# A minibinder for a Methylobacterium DUF4926 protein

The target was a DUF4926 domain-containing protein from Methylobacterium, possibly a single domain of it.

Target sequence: MVVVRAFTQIPSRPPEQYERVELLRAAETRRGKTVPGGSRGTVVEILGDHEAFMVEFQQPFAALVTVDASNLRHVRE

Starting binder: SIKEYFKEINKLADEVERKSPGYSIEPDAFEDKNGNTTYIAALIFKKNGESRIDYVLSGDPEVVIRDIKKILEAQ

Backbone model:
Amino acid sequence: MVVVRAFTQIPSRPPEQYERVELLRAAETRRGKTVPGGSRGTVVEILGDHEAFMVEFQQPFAALVTVDASNLRHVRE
Amino acid sequence: SIKEYFKEINKLADEVERKSPGYSIEPDAFEDKNGNTTYIAALIFKKNGESRIDYVLSGDPEVVIRDIKKILEAQ
């Protein structure tokens, strides 16, 4: 469950490198593949002081995507 | 530059898809608010409908491209 502050909606803490995350909405790779929302991956780079993340996916297929923090949530496995 | 990186890495990616069966490259780059740029590429292998990332390489654009070529030459 995402913790919500009294005057803003703030998701859970930003993910750290090598943590597992879930894509909230579909994202496209630079070469035109679409990774569907709900896909789970691993953070490989933290960009711009947690502004964005490069995430690698193995399922449904191998992919690498740069995603805004707002399009990710932590996965505890 | 990001534009020059994608020009070169996409050329390599197209060549790899033609010449190295099962292999592909997924490149990316990001420039932050301070002008710092991250260059990255995944070397992907696909066989029998299943795919995996074999390598993730990051660094200067020329190093990323050079290291991909070395990996593929060793195959």
């Amino acid at each position: 469950m995402v913790v919500v502050r009294a005057f803003t909606q703030i998701p859970s803490r930003p993910p750290e490198q090598y943590e597992r995350v879930e894509l909230l909405r579909a994202a496209e790779t630079r070469r035109g593949k679409t990774v569907p929302g709900g896909s789970r991956g691993t953070v490989v780079e933290i960009l711009g002081d947690h502004e964005a993340f490069m995430v690698e996916f193995q399922q449904p297929f191998a992919a690498l995507v740069t995603v805004d923090a707002s399009n990710l949530r932590h996965v505890r496995e | 530059s990001i534009k020059e990186y994608f020009k070169e890495i996409n050329k390599l990616a197209d060549e790899v898809e033609r010449k190295s069966p099962g292999y592909s490259i997924e490149p990316d780059a990001f420039e932050d608010k301070n002008g710092n740029t991250t260059y990255i590429a995944a070397l992907i292998f696909k066989k029998n409908g299943e795919s995996r990332i074999d390598y993730v390489l990051s660094g200067d654009p020329e190093v990323v491209i050079r290291d991909i070529k070395k990996i593929l030459e060793a195959q």

All structures and binding changes described here were computed from predicted interfaces, and none was measured.

## Strand 1

The first variant was S24D+D28Q, both in the binder's first strand. Ser24 had no steady target contact, whereas Asp28 packed against target Arg30 and Met54, formed a salt bridge with Arg30 and hydrogen-bonded to Thr66. The variant was predicted to bind more weakly than the starting design, which remained the running best.

Asp24 paired with target Arg31, but binder Asn10, Ala13 and Asp14 let go of that arginine. Gln28 kept Met54 and reached the backbone of target Leu64, giving up Arg30 and Thr66. Losing the charge at position 28 was a plausible cost, though the two mutations were not separated.

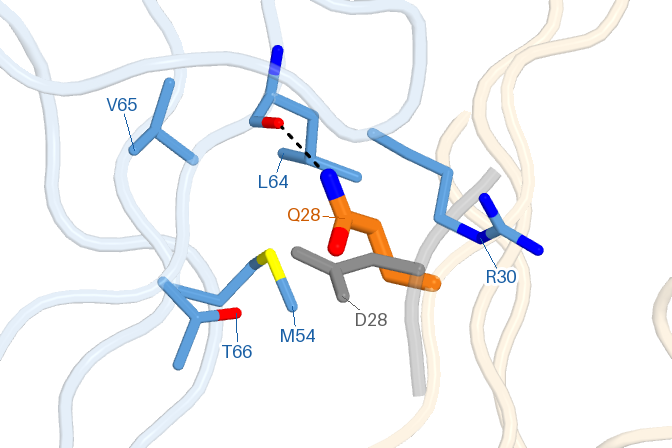
D28Q, with the old side chain in gray, the new one in orange, and target Arg30, Met54, Leu64, Val65 and Thr66 in blue. Dashes in these pictures mark polar contacts in a single prediction; the description keeps to bonds found in a majority of the models.

## Helix 2 and strand 3

V63I enlarged a valine in the binder's second helix that had no regular contact with the target. Predicted binding was about the same, and the starting design stayed. Ile63 found no partner either. Elsewhere, target Glu51 traded packing with binder Phe30 for a salt bridge with binder Lys33, to no evident net effect.

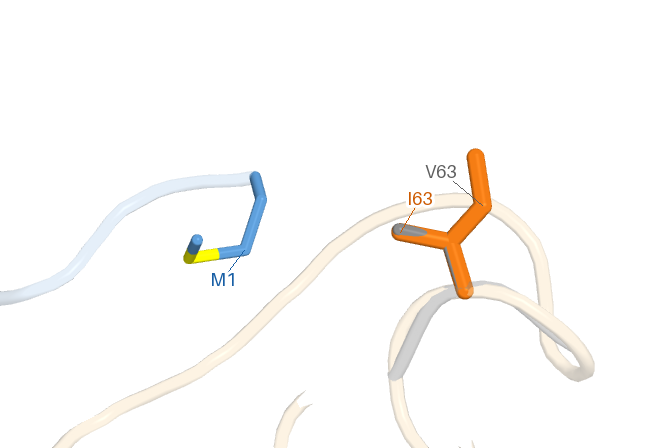
V63I and target Met1, with the old binder laid onto the new pose.

L57F replaced a leucine in the binder's third strand, also without a lasting target contact. This variant came out ahead in the prediction and became the running best.

Phe57 made no steady contact of its own in this model. Binder Lys33 gained a salt bridge to target Glu51, while target Arg31 left binder Asn10, Ala13 and Asp14 for the backbone of binder Ile25. Similar shifts had appeared in the earlier variants without benefit, so they did not explain the gain. The larger ring may have helped the binder's sheet settle against the target.

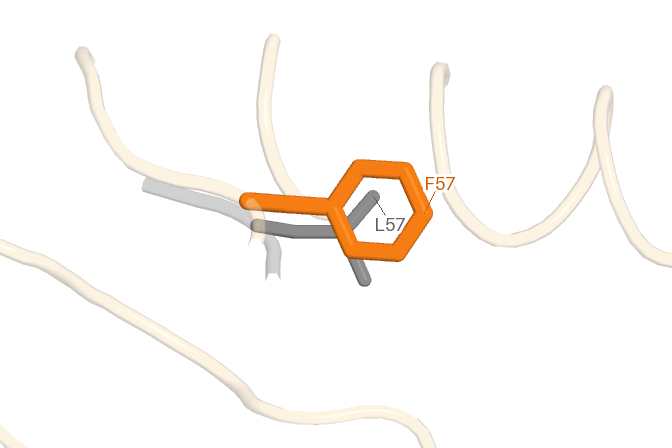
L57F, with no target residue near enough to draw.

## The two helices

Y5F+I71L changed a residue in each binder helix, neither in steady contact with the target. The pair was predicted to bind far more weakly than the running best. Both new side chains stayed clear of the target, yet the interface shifted: binder Glu17 lost its salt bridge to target Arg31, and binder Asp28 came off target Met54. Any effect was presumably transmitted through the binder's fold.

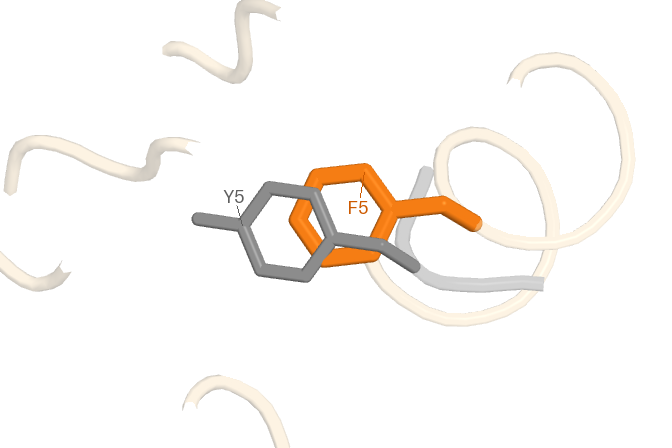
Y5F from the Y5F+I71L variant, with no target residue in range.

I71L was then tried alone, exchanging the noncontacting isoleucine of helix 2 for its isomer. It came out far behind in the prediction. Leu71 did not engage the target. Binder Glu26 gained contacts with target Arg30 and Arg31, while the bridge from binder Lys33 to target Glu51 and the packing of binder Ile53 on target Ala63 disappeared. Moving a side-chain branch may have altered how the helix supported the sheet.

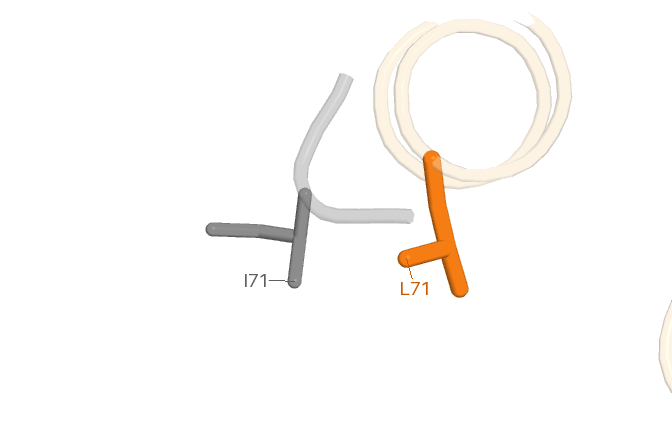
I71L, with the old binder laid onto the new pose and no target residue nearby.

Y5F by itself removed only the hydroxyl of binder Tyr5, which lay off the interface. Predicted binding was much weaker, and the model could not place the binder with confidence. The hydroxyl may have served the binder's own structure, but there were no reliable contacts to judge by. Each half of the double variant was thus costly alone, and neither was kept.

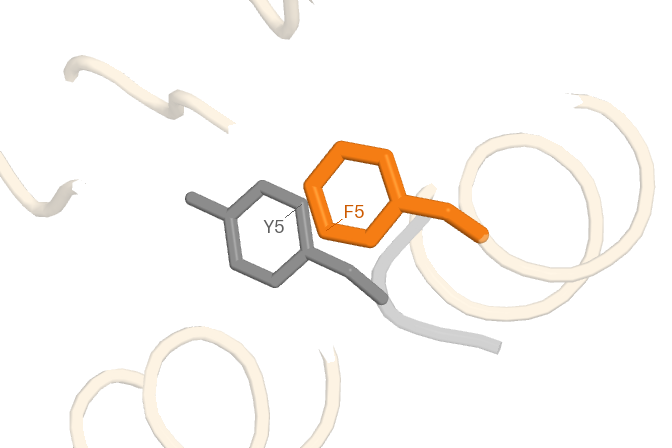
Y5F as a single mutation, with no target residue close enough to show.

K11A trimmed a lysine in the binder's first helix that made no steady target contact. The prediction was essentially unchanged, so the L57F design remained the running best. Ala11 contacted nothing on the target and no other contacts changed, suggesting that the lysine's length and charge were dispensable.

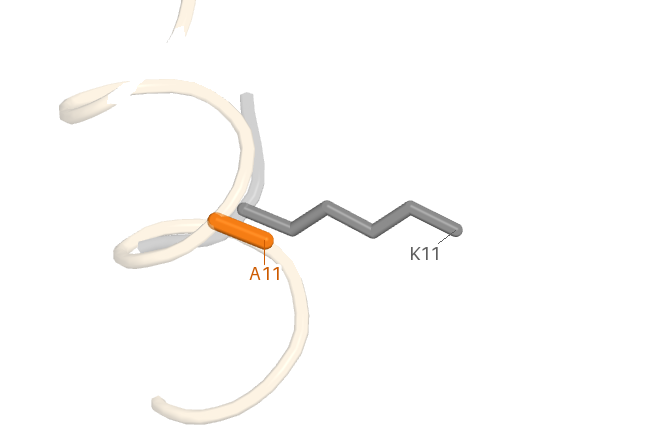
K11A, with no target residue within drawing distance.

K11A+E73L combined that alanine with a mutation near the end of helix 2, where binder Glu73 likewise had no target partner. This variant was predicted to bind much more weakly. Neither new residue reached the target, and the contacts offered no explanation. Since K11A alone had been neutral, suspicion fell on replacing the charged glutamate with a hydrophobic leucine, either in itself or in this combination.

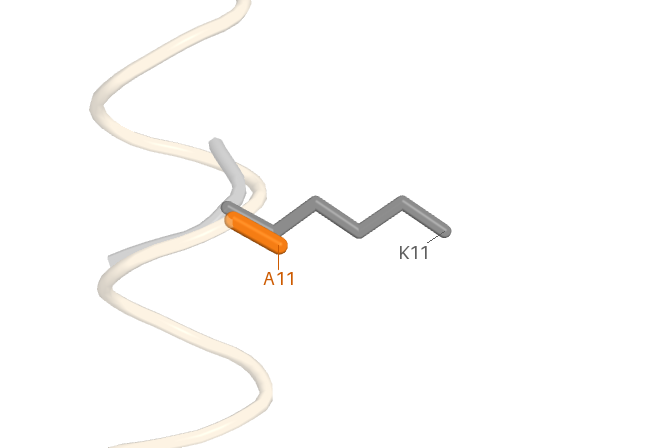
K11A from the K11A+E73L variant, with no target residue drawn.

## Around target Arg30 and Met54

D28N turned the carboxylate of binder Asp28 into an amide of nearly the same shape. In the running best, the aspartate packed against target Arg30 and Met54, made a salt bridge to Arg30 and hydrogen-bonded to Thr66. The variant fell far behind in the prediction.

Asn28 preserved the packing and the Thr66 bond, and even added a bond to the backbone of target Leu64, but a neutral amide could not form the salt bridge. Binder Glu26 also lost its hydrogen bond to target Thr29, and binder Thr38 slipped off Met54. With shape so nearly conserved, this was the clearest evidence that the negative charge mattered, and it agreed with the earlier glutamine variant.

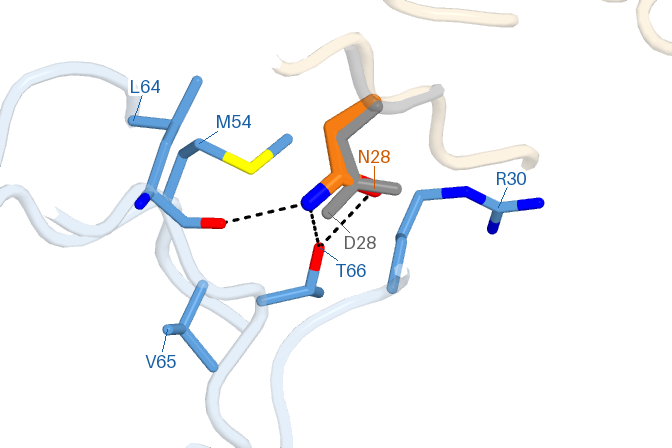
D28N among target Arg30, Met54, Leu64, Val65 and Thr66.

D28W+I40L changed the same aspartate together with binder Ile40, which rested on target Met54 and Leu64 from strand 2. The model predicted far weaker binding and gave no dependable arrangement for the complex. Tryptophan removed the charge facing Arg30 and probably crowded a site suited to a short side chain, but the contribution of Leu40 could not be separated out.

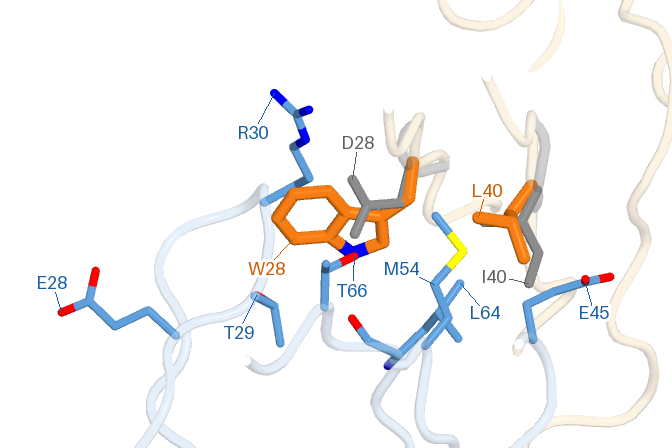
D28W+I40L laid onto the earlier design's pose, near target Thr29, Arg30, Glu45, Met54, Leu64 and Thr66.

E26K+D28N altered both acids of the binder's first strand. Glu26 had hydrogen-bonded to target Thr29 and the Leu64 backbone, and Asp28 had held Arg30, Met54 and Thr66. This pair too came out far behind in the prediction, with the binder's placement uncertain. A lysine near target Arg30, Arg31 and Lys33 might well have been repelled, but D28N had already been very costly alone, so the result said little about position 26.

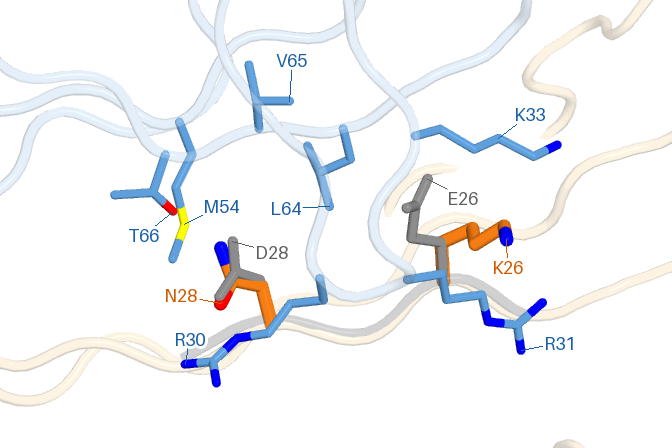
E26K+D28N laid onto the earlier design's pose, with target Arg30, Arg31, Lys33, Met54 and Thr66.

F6Y added a hydroxyl to the ring in binder helix 1 that packed against target Arg30. It was predicted to bind more weakly than the running best. Tyr6 still lay on the arginine, but the salt bridge between Arg30 and binder Asp28 was gone. The hydroxyl may have nudged the arginine away from its charged partner.

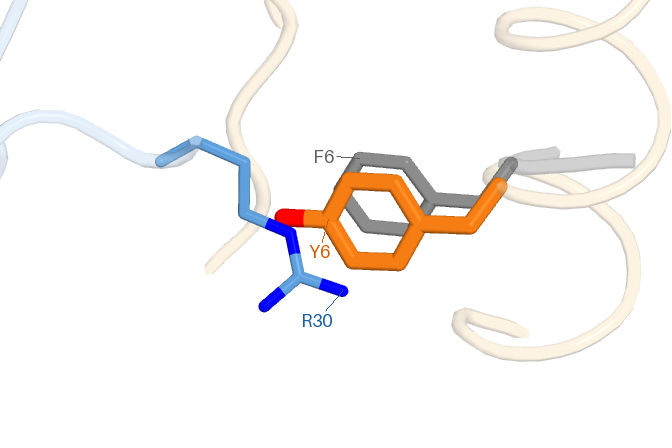
F6Y beside target Arg30.

F6Q+T38D replaced that ring on Arg30 along with binder Thr38, which sat in strand 2 against target Glu45, Leu47 and Met54. Predicted binding was far weaker, and no trustworthy pose emerged. Glutamine offered the arginine no aromatic face, while aspartate would have put a negative charge beside a glutamate and hydrophobic side chains. Either could have been responsible.

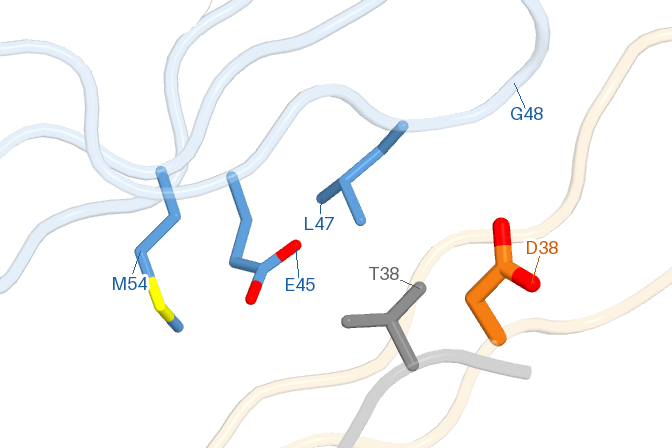
T38D with target Glu45, Leu47, Gly48 and Met54.

P27L mutated the binder proline between Glu26 and Asp28, which only grazed target Arg30. The variant landed far behind in the prediction, and the model was unsure where the binder sat. Proline restricts the backbone, so its likely value lay in shaping the strand and aiming the neighboring acids. The L57F design was still the running best.

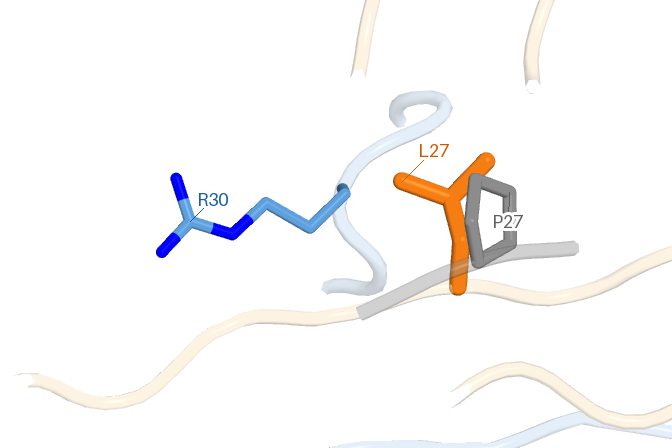
P27L next to target Arg30.

## Helix 1, strand 2 and the loops

K3E+G59Q reversed a charge near the start of binder helix 1 and replaced a glycine in the loop after strand 3. Neither original residue had a steady target contact. The variant was predicted to bind far more tightly, and both mutations joined L57F in the new running best.

Glu3 and Gln59 made no steady contacts themselves. Instead, helix 1 regained target Arg31, with a hydrogen bond from binder Asn10, packing from Ala13 and a salt bridge from Asp14. Binder Ile25 released Arg31, and Glu26 and Asp28 lost their packing on target Thr29 and Met54, respectively. A more negative helix may have suited the target's arginines, or replacing glycine may have steadied the loop, but neither mutation was tested alone.

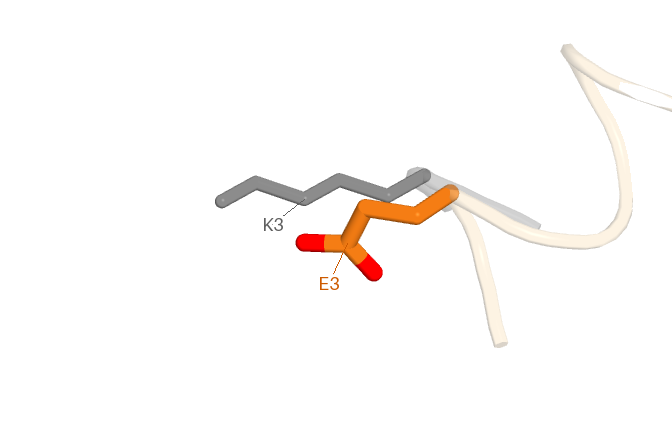
K3E, with the old binder laid onto the new pose and no target residue in range.

I40M put a longer, flexible side chain in place of binder Ile40, which now packed on target Met54. Against the new running best, it came out far behind in the prediction.

Met40 kept Met54 and reached target Leu47 as well. However, the binder's third strand lost hydrogen bonds from Ser51 to target Gln58 and from Tyr55 to target Glu45, a loss that relief of a like-charge approach between binder Asp32 and target Glu51 apparently did not offset. The longer side chain may have displaced the sheet. The earlier leucine variant was also consistent with a preference for beta-branched isoleucine, though it could not establish one.

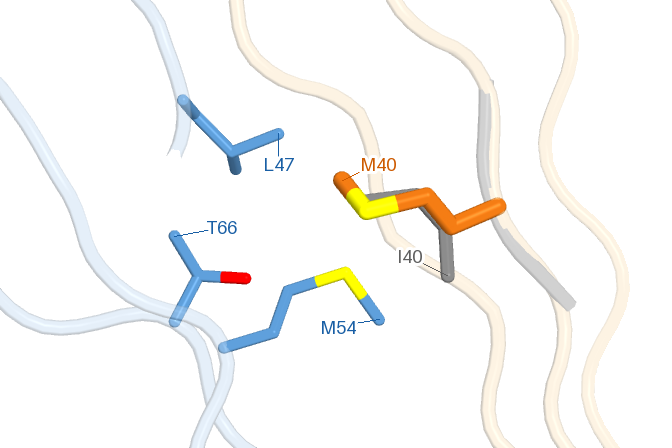
I40M with target Leu47, Met54 and Thr66, the old binder laid onto the new pose.

K33Y changed a binder loop lysine that packed on target Glu51 and hydrogen-bonded to it through the backbone. It came out about level in the prediction and was not adopted. Tyr33 made the same contacts, which suggested that neither depended on a positive charge.

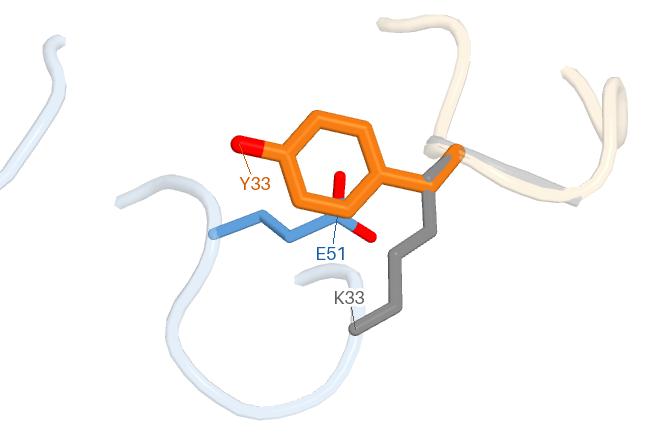
K33Y against target Glu51.

## What the target wants from a binder

The best design overall carried K3E, L57F and G59Q. It was predicted to bind far more tightly than the starting design, with a confidently modelled interface.

Final binder: SIEEYFKEINKLADEVERKSPGYSIEPDAFEDKNGNTTYIAALIFKKNGESRIDYVFSQDPEVVIRDIKKILEAQ

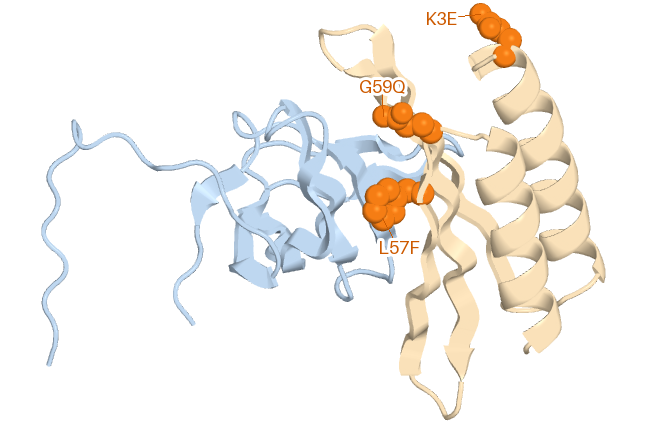
The final complex, with the target in pale blue, the binder in pale orange and the side chains that differ from the start as orange spheres.

The predictions favored acidic partners for the target's arginines. The best-supported requirement was binder Asp28, short and negative, bridging to Arg30 and bonding to Thr66. Every variant that replaced it fell behind. Beside it, binder Phe6 was preferred to tyrosine for packing on Arg30, and Pro27 probably set the strand's shape. Target Arg31 was held by binder Asn10, Ala13, Asp14 and Glu17, although those positions were never varied.

Across the target's strands, the favored design presented mostly hydrophobic side chains: binder Phe30 on Leu47 and Ala52, Ile40 on Met54, Ala42 on Leu64, and Ile44 and Ile53 on Ala62. In the final model, binder Tyr55 packed on target Val44, Met54 and Leu64 and bonded to Glu45, while Phe57 now lay against Glu45 and Leu47. Of these positions only 40 and 57 were varied, favoring isoleucine and phenylalanine respectively.

The predictions argued against neutralizing Asp28, lengthening Ile40 or replacing Pro27, and possibly against an acid at position 38. Binder positions 11, 33 and 63 tolerated the mutations tried. Lack of target contact was no guarantee of such freedom, however: conservative changes at Tyr5 and Ile71 sharply weakened predicted binding, while the largest gain also came from positions with no steady contact.